# Designing an antibody against fission yeast eIF3m

A helical glutamate on eukaryotic translation initiation factor 3 subunit M (eIF3m) of Schizosaccharomyces pombe is the meeting point for both chains of our starting antibody Fv.

Target sequence: DDEQSFAFLLEAVKMDNSTADEAVRELVQRAVNSPKYFFFDDIVTLPPVQQLEQSTLQLLGILSGGMTDDYVSWVAENHAHCQHQKFDEDAIARKMKLLTIASLATQAPNNTLSYGDVAKSLKIDENEVELWIIDVIRAGLVEGRMSQLTKTLSIHRSSY

Starting design: VH: EVTLKESGPALVKPTQTLTLTCTFSGFSLSTRGVGVGWIRQPPGKALEWLANIYWNDYKYYNPSLKNRLTISKDTSKNQVVLTMTNMDPVDTATYYCARIYYGSYFDYWGQGTMVTVSS VL: DIQMTQSPSSLSASVGDRVTITCLASQSISSYLAWYQQKPGKAPKLLIYAASSLQSGVPSRFSGSGSGTDYTLTISSLQPEDFATYYCQQSYSTPRTFGGGTKVEIK

Modelled complex:
């Protein structure tokens, strides 16, 4: 199945720094497009990945430490690159929103993240925020309790 | 109110280096998602994109000119600087700077500065 | 590089006329296209982005349409202030490229 074959591919590239270019590109494509893969530090630091073109390395850097706005400006310059590499722009945009919430949660003062701050960072209507928070919790990136009364997320744990 | 203004020499001799400064107000390059680009227009001709720089210091250059162009920013001064080496009479044009905000379009432009390359 | 071919290169029209300007890309650009208006001696002004989205403050008589390689700017009822040159610009592939322009003259 897809999760097991991805894990095998990742471990194969980790184990062999001279891995064929095709396998490295497949790993990157699957990681960026996957709705379930979030930890790009493991990929961006691999020596054969570091040999890929600048546009791909920029995307991996954004996925490992950036925010939604970083991706929006990057993709505006890289539509043709995404098409050529078979990067799914919409899947990556969704992933970036989840990662942005996780980053905000890690930095939130008093472990409290307001819905307004999320909406501002994601450029979405505040009434959409709870659906995104549900998704980030479901992804395992954040644990916490939502309050519609106070319009906040009380953060118990953030693993990102 | 968003404004941008280009400054630099009006006359440059062939082979010299052109340095243009875009000074802007009403926005900041510390704001996520924001960028500034440079576009030129030879007299009576179409627009030609030169380079973009974003708040996160990512830079993009027209490949036909990449060895001649350098773009940089000074966020504290609200300035973006374009340097173009080895100027030639064919580089005579009005040079514009413009803001990029979400997506790949230029939503506010400076008035432009005419640069003539002549002996 | 993606070539953008605009047509016509110029046109004359009367106030109230419907005006259409076309932009043909040398390959599909997936609606990553903007339209600009430029009046003599002035900088360009963004009218339409993403092929069909109207920029804030632009009159509703301006509209954009198209997909793939073929794109159109329409002015539904030409006004005296619409005398200008119009440019399309693709942002699908580097370098960003502009069309050659269409000069609209009022009869």
């Amino acid at each position: 199945d897809d999760e097991q074959s991805f894990a095998f591919l990742l471990e194969a590239v980790k184990m062999d720094n001279s891995t064929a270019d095709e396998a490295v590109r497949e790993l990157v494509q699957r990681a960026v497009n996957s709705p379930k893969y979030f930890f790009f530090d493991d990929i961006v630091t691999l020596p054969p990945v570091q040999q890929l073109e600048q546009s791909t390395l920029q995307l991996l850097g954004i996925l490992s430490g950036g925010m939604t706005d970083d991706y929006v400006s990057w993709v505006a310059e890289n539509h043709a690159h995404c098409q050529h590499q078979k990067f799914d722009e919409d899947a990556i945009a969704r992933k970036m929103k989840l990662l942005t919430i996780a980053s905000l949660a890690t930095q939130a003062p008093n472990n409290t993240l307001s819905y307004g701050d999320v909406a501002k960072s994601l450029k979405i209507d505040e009434n959409e925020v709870e659906l995104w928070i549900i998704d980030v919790i479901r992804a395992g990136l954040v644990e916490g309790r939502m309050s519609q009364l106070t319009k906040t997320l009380s953060i118990h744990r953030s693993s990102y | 109110e968003v404004t941008l203004k280009e400054s630099g020499p009006a006359l440059v001799k062939p082979t010299q280096t052109l340095t243009l400064t875009c000074t802007f107000s009403g926005f900041s390059l510390s704001t996520r998602g924001v960028g500034v680009g440079w576009i030129r227009q030879p007299p009576g001709k179409a627009l030609e994109w030169l380079a973009n720089i974003y708040w996160n210091d990512y830079k993009y250059y027209n490949p036909s000119l990449k060895n001649r162009l350098t773009i940089s920013k000074d966020t504290s001064k609200n300035q973006v600087v374009l340097t173009m080496t080895n100027m030639d009479p064919v580089d005579t044009a009005t040079y514009y700077c413009a803001r990029i905000y979400y997506g790949s379009y230029f939503d506010y432009w400076g008035q432009g500065t005419m640069v003539t390359v002549s002996s | 590089d993606i070539q953008m071919t605009q047509s016509p290169s110029s046109l004359s029209a009367s106030v109230g006329d419907r005006v259409t300007i076309t932009c043909l890309a040398s390959q599909s650009i997936s609606s990553y296209l903007a339209w600009y208006q430029q009046k003599p001696g002035k900088a360009p002004k963004l009218l339409i982005y993403a092929a069909s989205s109207l920029q804030s403050g632009v009159p509703s008589r301006f509209s954009g349409s198209g997909s793939g390689t073929d794109y159109t700017l329409t002015i539904s009822s030409l006004q005296p202030e619409d005398f200008a040159t119009y440019y399309c610009q693709q942002s699908y592939s580097t370098p960003r490229t502009f069309g050659g322009g269409t000069k609209v003259e009022i009869k």

Every structure and every effect on binding here is computationally predicted, not measured. Numbering is sequential along each chain; antibody residues are marked VH or VL, and unmarked ones belong to the target. Each candidate is made from, and compared with, the best design so far, called the parent.

Initially, that glutamate, Glu77, accepts hydrogen bonds from VH Asn52 and VH Tyr54, lies against VH Tyr60 and forms a salt bridge with VL Arg96. VH Arg32 pairs with Asp69 and Asp70, while VL Tyr32 and VL Tyr92 cover His79.

## CDR-H2 and its neighbours

Q: What happens with aspartate in place of VH Tyr58, in CDR-H2, and tyrosine in place of VL Ser91, in CDR-L3?

A: A large predicted loss. VH Tyr58 rests against Gln58 and Ile62 in the parent, and VL Ser91 grazes Ala76 and His79. The candidate has no reliable placement, so lost packing and added bulk are only possible causes.

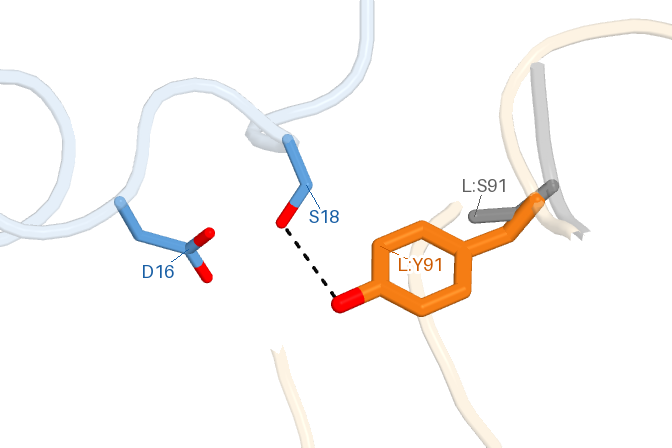
Tyrosine (orange) in place of VL Ser91 (gray), with the parent overlaid on the new pose and target Asp16 and Ser18 in blue. Here and below, any dashes link polar atoms that lie close in one sampled model; the text follows the consensus of the predictions, so the two can differ.

Q: What about aspartate in place of VH Tyr58 with tyrosine in place of VH Thr31, in CDR-H1?

A: Again the predicted loss is large. VH Thr31 has no lasting contact to give up, and the uncertain pose cannot separate the mutations.

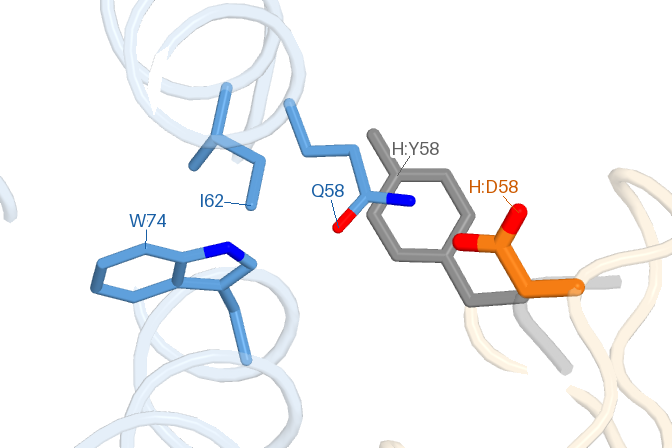
Aspartate in place of VH Tyr58, with target Gln58, Ile62 and Trp74.

Q: Suppose aspartate in place of VH Tyr58 comes with tryptophan in place of VH Tyr102, in CDR-H3?

A: This also brings a large predicted loss. Both original rings touch the target, VH Tyr102 at Lys123, and their replacements cannot be reliably located.

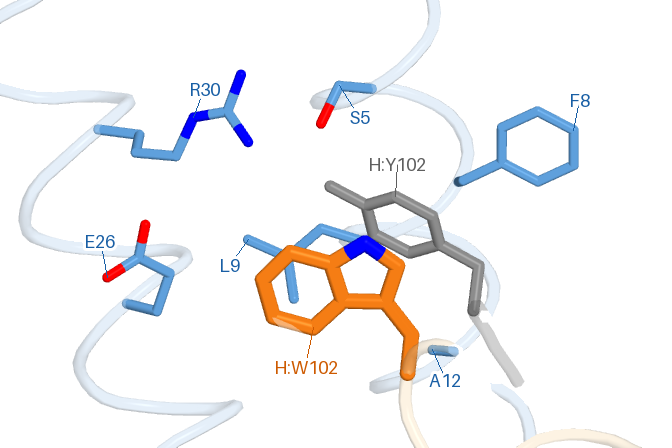
Tryptophan in place of VH Tyr102, with the parent overlaid on the new pose and target Phe8, Leu9 and Glu26.

Q: How does histidine in place of VH Asn52 fare alongside aspartate in place of VH Tyr58?

A: It gives a predicted loss. Histidine may fit poorly where asparagine bonds to Glu77, though the pose is too doubtful to tell.

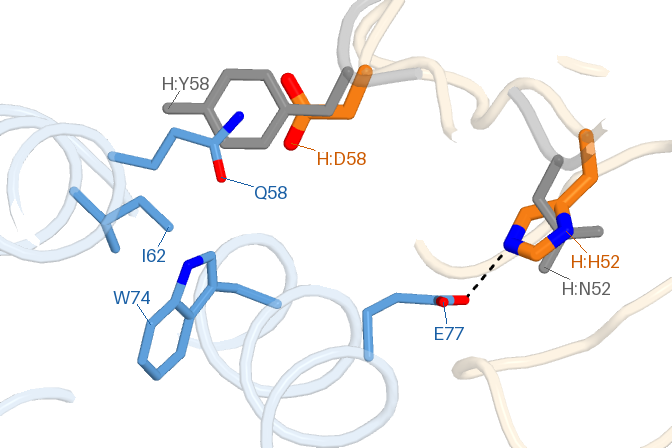
Histidine in place of VH Asn52 and aspartate in place of VH Tyr58, with target Gln58, Ile62 and Glu77.

Q: And histidine in place of VH Arg99, in CDR-H3, with aspartate in place of VH Tyr58?

A: Probably a predicted loss. VH Arg99 has no regular target partner, and no dependable pose emerges. Suspicion falls on the recurring aspartate, but it has not been tried alone.

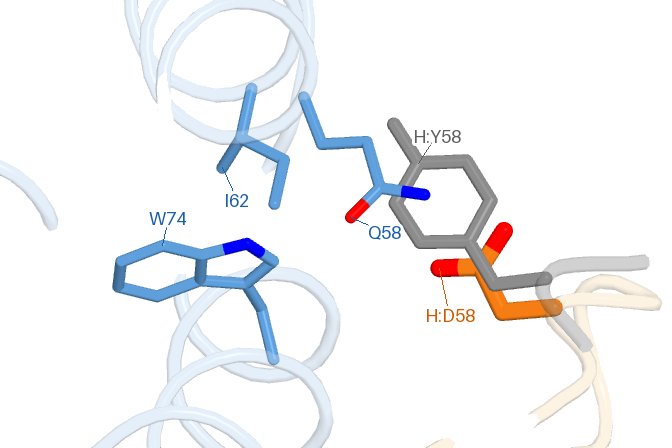
Aspartate in place of VH Tyr58, with target Gln58, Ile62 and Trp74.

## CDR-L1, CDR-H1 and the aspartate pair

Q: What does arginine in place of VL Ser30, in CDR-L1, do?

A: It yields a predicted gain, and this candidate becomes the parent. Serine makes no consistent contact, whereas arginine lies against Gln83, suggesting that reach matters here.

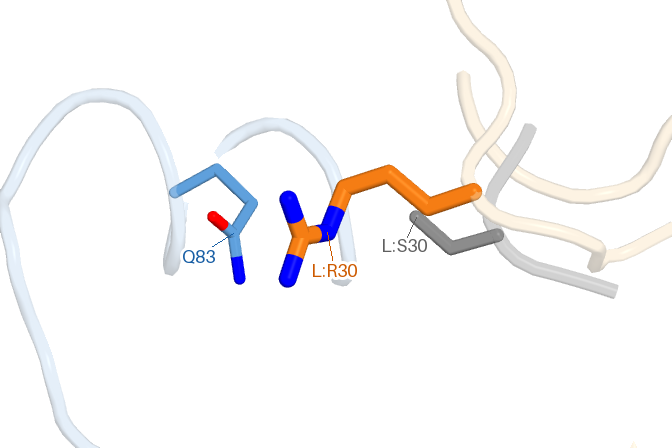
Arginine in place of VL Ser30, with target Gln83.

Q: What follows from serine in place of VH Arg32, aspartate in place of VH Tyr58 and serine in place of VL Arg30?

A: A slight predicted gain, so all three carry forward. VH Ser32 hydrogen-bonds to Asp69, giving up arginine's Met67 packing and Asp70 salt bridge. The other mutations drop contacts with Gln58 and Gln83. These changes hardly explain the gain, but VH Asp58 is evidently tolerable in this setting.

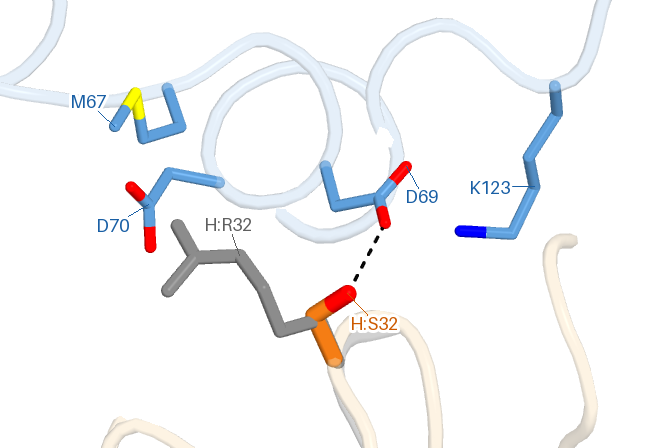
Serine in place of VH Arg32, with target Met67, Asp69 and Asp70.

Q: What of arginine in place of VH Ser32 with tryptophan in place of VL Tyr92, in CDR-L3?

A: The result is a large predicted loss. VL Tyr92 sits against His79, Ala80 and Gln83 and bonds backbone to backbone with Ala80. A bigger ring might disturb that fit, but the new pose is unreliable.

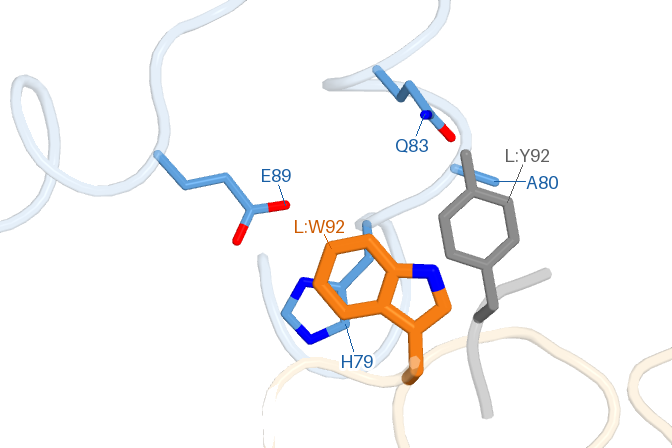
Tryptophan in place of VL Tyr92, with target His79, Ala80 and Gln83.

Q: And arginine in place of VH Ser32 with leucine in place of VL Thr94, also in CDR-L3?

A: A loss is predicted. Arginine bridges to Asp69 and Asp70, VL Arg96 gains a hydrogen bond to the Ala76 backbone, and leucine, like threonine, only brushes Glu77. The contacts leave the loss unexplained.

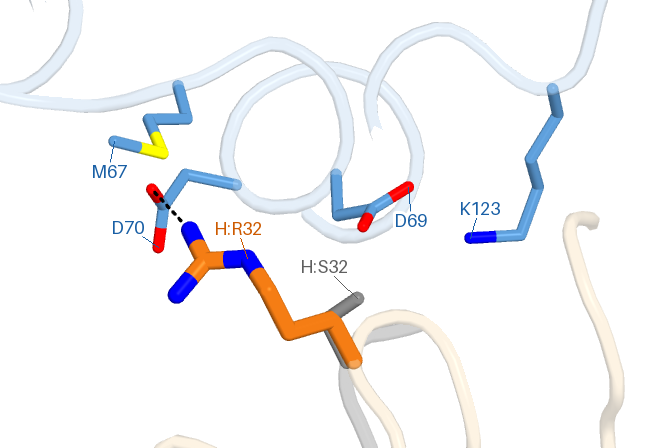
Arginine in place of VH Ser32, with target Met67, Asp69 and Asp70.

Q: Suppose we combine arginine in place of VH Ser32 with asparagine in place of VH Asp58?

A: We get a large predicted loss. VH Ser32 bonds to Asp69 in the parent, while VH Asp58 has no stable partner. Without a trustworthy new pose, the cause stays open.

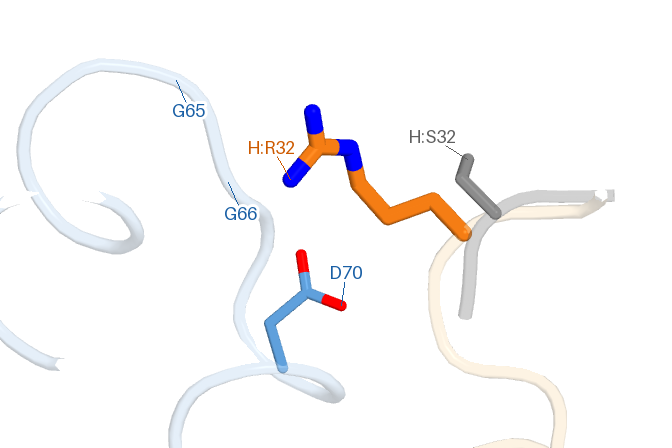
Arginine in place of VH Ser32, with the parent overlaid on the new pose and target Gly65, Gly66 and Asp70.

Q: How about arginine in place of VH Ser32 and tyrosine in place of VL Ser30?

A: Predicted binding is essentially unchanged, and the parent stays. Arginine pairs with Asp69 and Asp70 and tyrosine reaches Gln83, but VH Asn56 loses its hydrogen bond to Asp70, perhaps offsetting them.

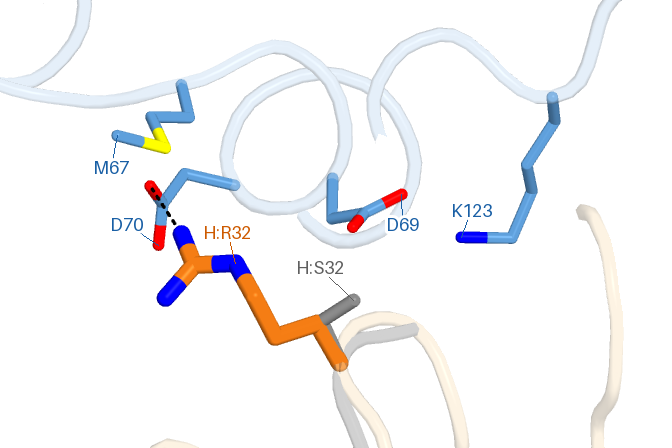
Arginine in place of VH Ser32, with target Met67, Asp69 and Asp70.

## Around CDR-H3

Q: What if arginine in place of VH Ser32 and tyrosine in place of VL Ser30 join leucine in place of VH Ile100 and glycine in place of VH Ser104?

A: A slight predicted gain makes this the parent. Arginine meets Met67, Asp69 and Asp70, and tyrosine meets Gln83. Neither residue at VH 100 steadily touches the target, and glycine skims Ala76 much as serine does. Only the CDR-H3 pair distinguishes this from the previous candidate, so loop shape may contribute.

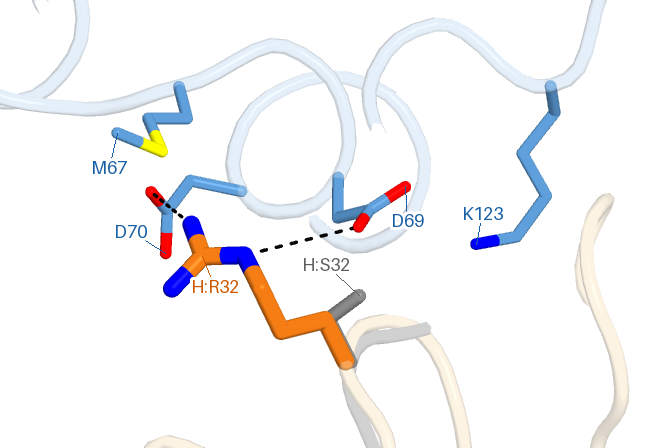
Arginine in place of VH Ser32, with target Met67, Asp69 and Asp70.

Q: What comes of isoleucine in place of VH Leu100, aspartate in place of VH Gly104 and serine in place of VL Tyr30?

A: The predicted loss is large, with no dependable pose. Aspartate may be awkward beside Ala76, but the ring that reaches Gln83 is also gone, so blame cannot be assigned.

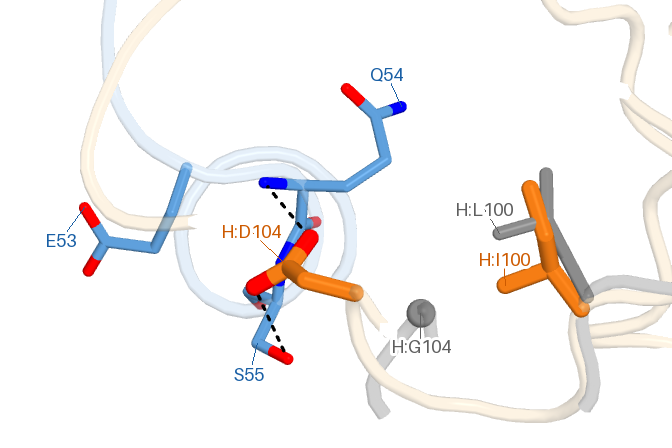
Aspartate in place of VH Gly104 and isoleucine in place of VH Leu100, with the parent overlaid on the new pose and target Glu53, Gln54 and Ser55.

Q: What does serine in place of VH Gly103 do?

A: Alone, it causes a large predicted loss. Glycine lightly touches Val72 and Ala76, and the serine candidate cannot be placed with confidence. Perhaps a side chain has no room, or the loop needs glycine's backbone freedom.

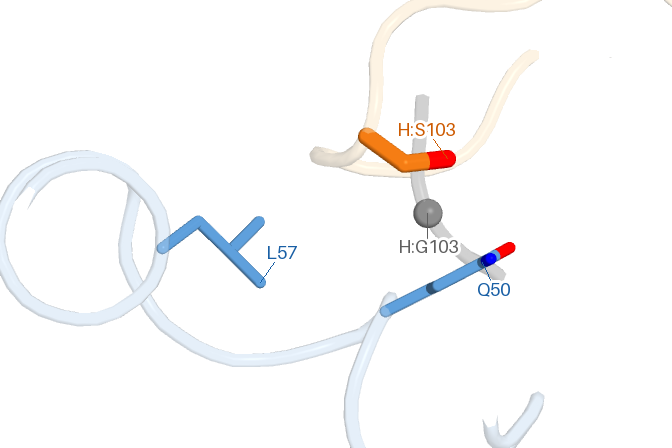
Serine in place of VH Gly103, with the parent overlaid on the new pose and target Gln50 and Leu57.

Q: How do glutamate in place of VH Tyr102 and asparagine in place of VL Tyr32, in CDR-L1, fare?

A: Together they give a predicted gain and are kept. Glutamate merely grazes Val72, where tyrosine lies against Val72 and Lys123. Asparagine retains the packing and hydrogen bond at His79 but loses the bond to Glu89. Longer-range attraction between glutamate and Lys123 might help, although no salt bridge appears.

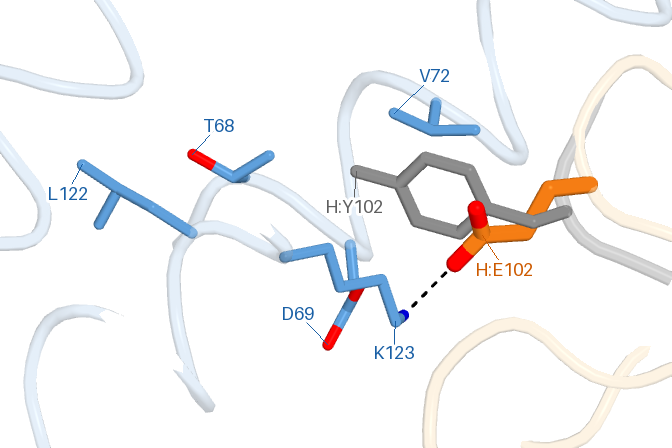
Glutamate in place of VH Tyr102, with target Val72 and Lys123.

Q: And serine in place of VH Glu102?

A: That produces a predicted loss. Serine makes no persistent contact, and VH Arg32 loses its Asp69 salt bridge. New backbone hydrogen bonds, linking VH Arg32 with Lys123 and VL Arg96 with Ala76, apparently do not compensate. Glutamate's charge or length may matter indirectly.

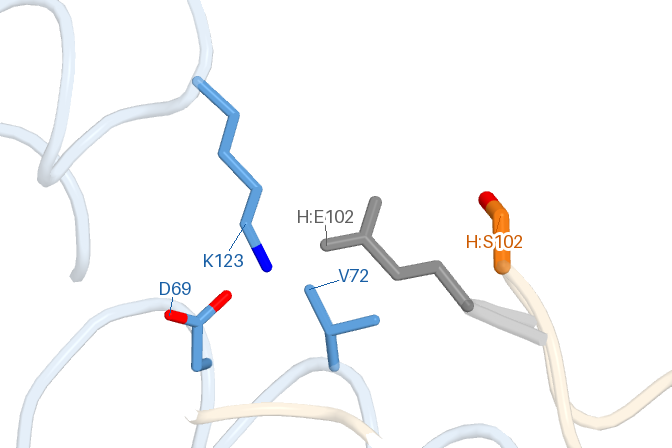
Serine in place of VH Glu102, with target Asp69, Val72 and Lys123.

## The whole interface

The best design is the candidate that introduces VH Glu102 and VL Asn32: VH: EVTLKESGPALVKPTQTLTLTCTFSGFSLSTRGVGVGWIRQPPGKALEWLANIYWNDDKYYNPSLKNRLTISKDTSKNQVVLTMTNMDPVDTATYYCARLYEGGYFDYWGQGTMVTVSS VL: DIQMTQSPSSLSASVGDRVTITCLASQSIYSNLAWYQQKPGKAPKLLIYAASSLQSGVPSRFSGSGSGTDYTLTISSLQPEDFATYYCQQSYSTPRTFGGGTKVEIK

It also carries VH Asp58, VH Leu100, VH Gly104 and VL Tyr30, and shows a large predicted gain over the start, with a confidently modelled interface.

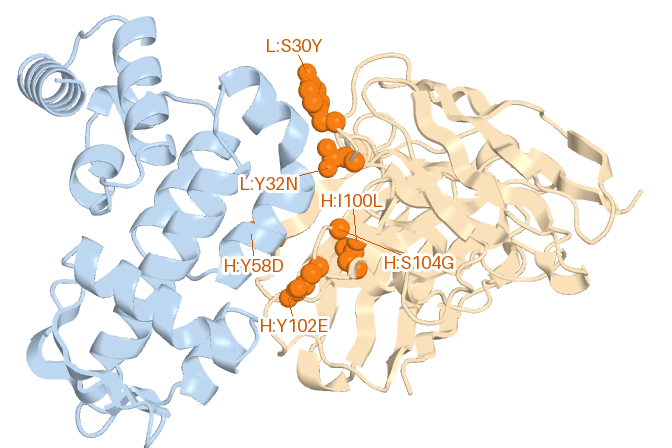
The final complex, with the target pale blue, the antibody pale orange and side chains that differ from the start as orange spheres.

The predictions favor hydrogen-bond donors and positive charge around the target's acids. VH Asn52, VH Tyr54, VH Tyr60 and VL Arg96 surround Glu77, while VH Trp55 and VH Arg32 cover Asp69 and Asp70, though serine can also serve at VH 32. Along His79, Ala80 and Gln83, they favor tyrosine at VL 92, a hydrogen-bonding side chain at VL 32 and a long one, arginine or tyrosine, at VL 30.

In CDR-H3, they favor glutamate over serine at VH 102 and small residues near Ala76, with serine at VH 103 the clearest thing to avoid. Aspartate at VH 104, histidine at VH 52 and extra bulk at VL 91 or VL 92 are suspect, but appear only alongside other mutations. Aspartate at VH 58 occurs in both predicted losses and the best design, so it should be judged with the mutations around it.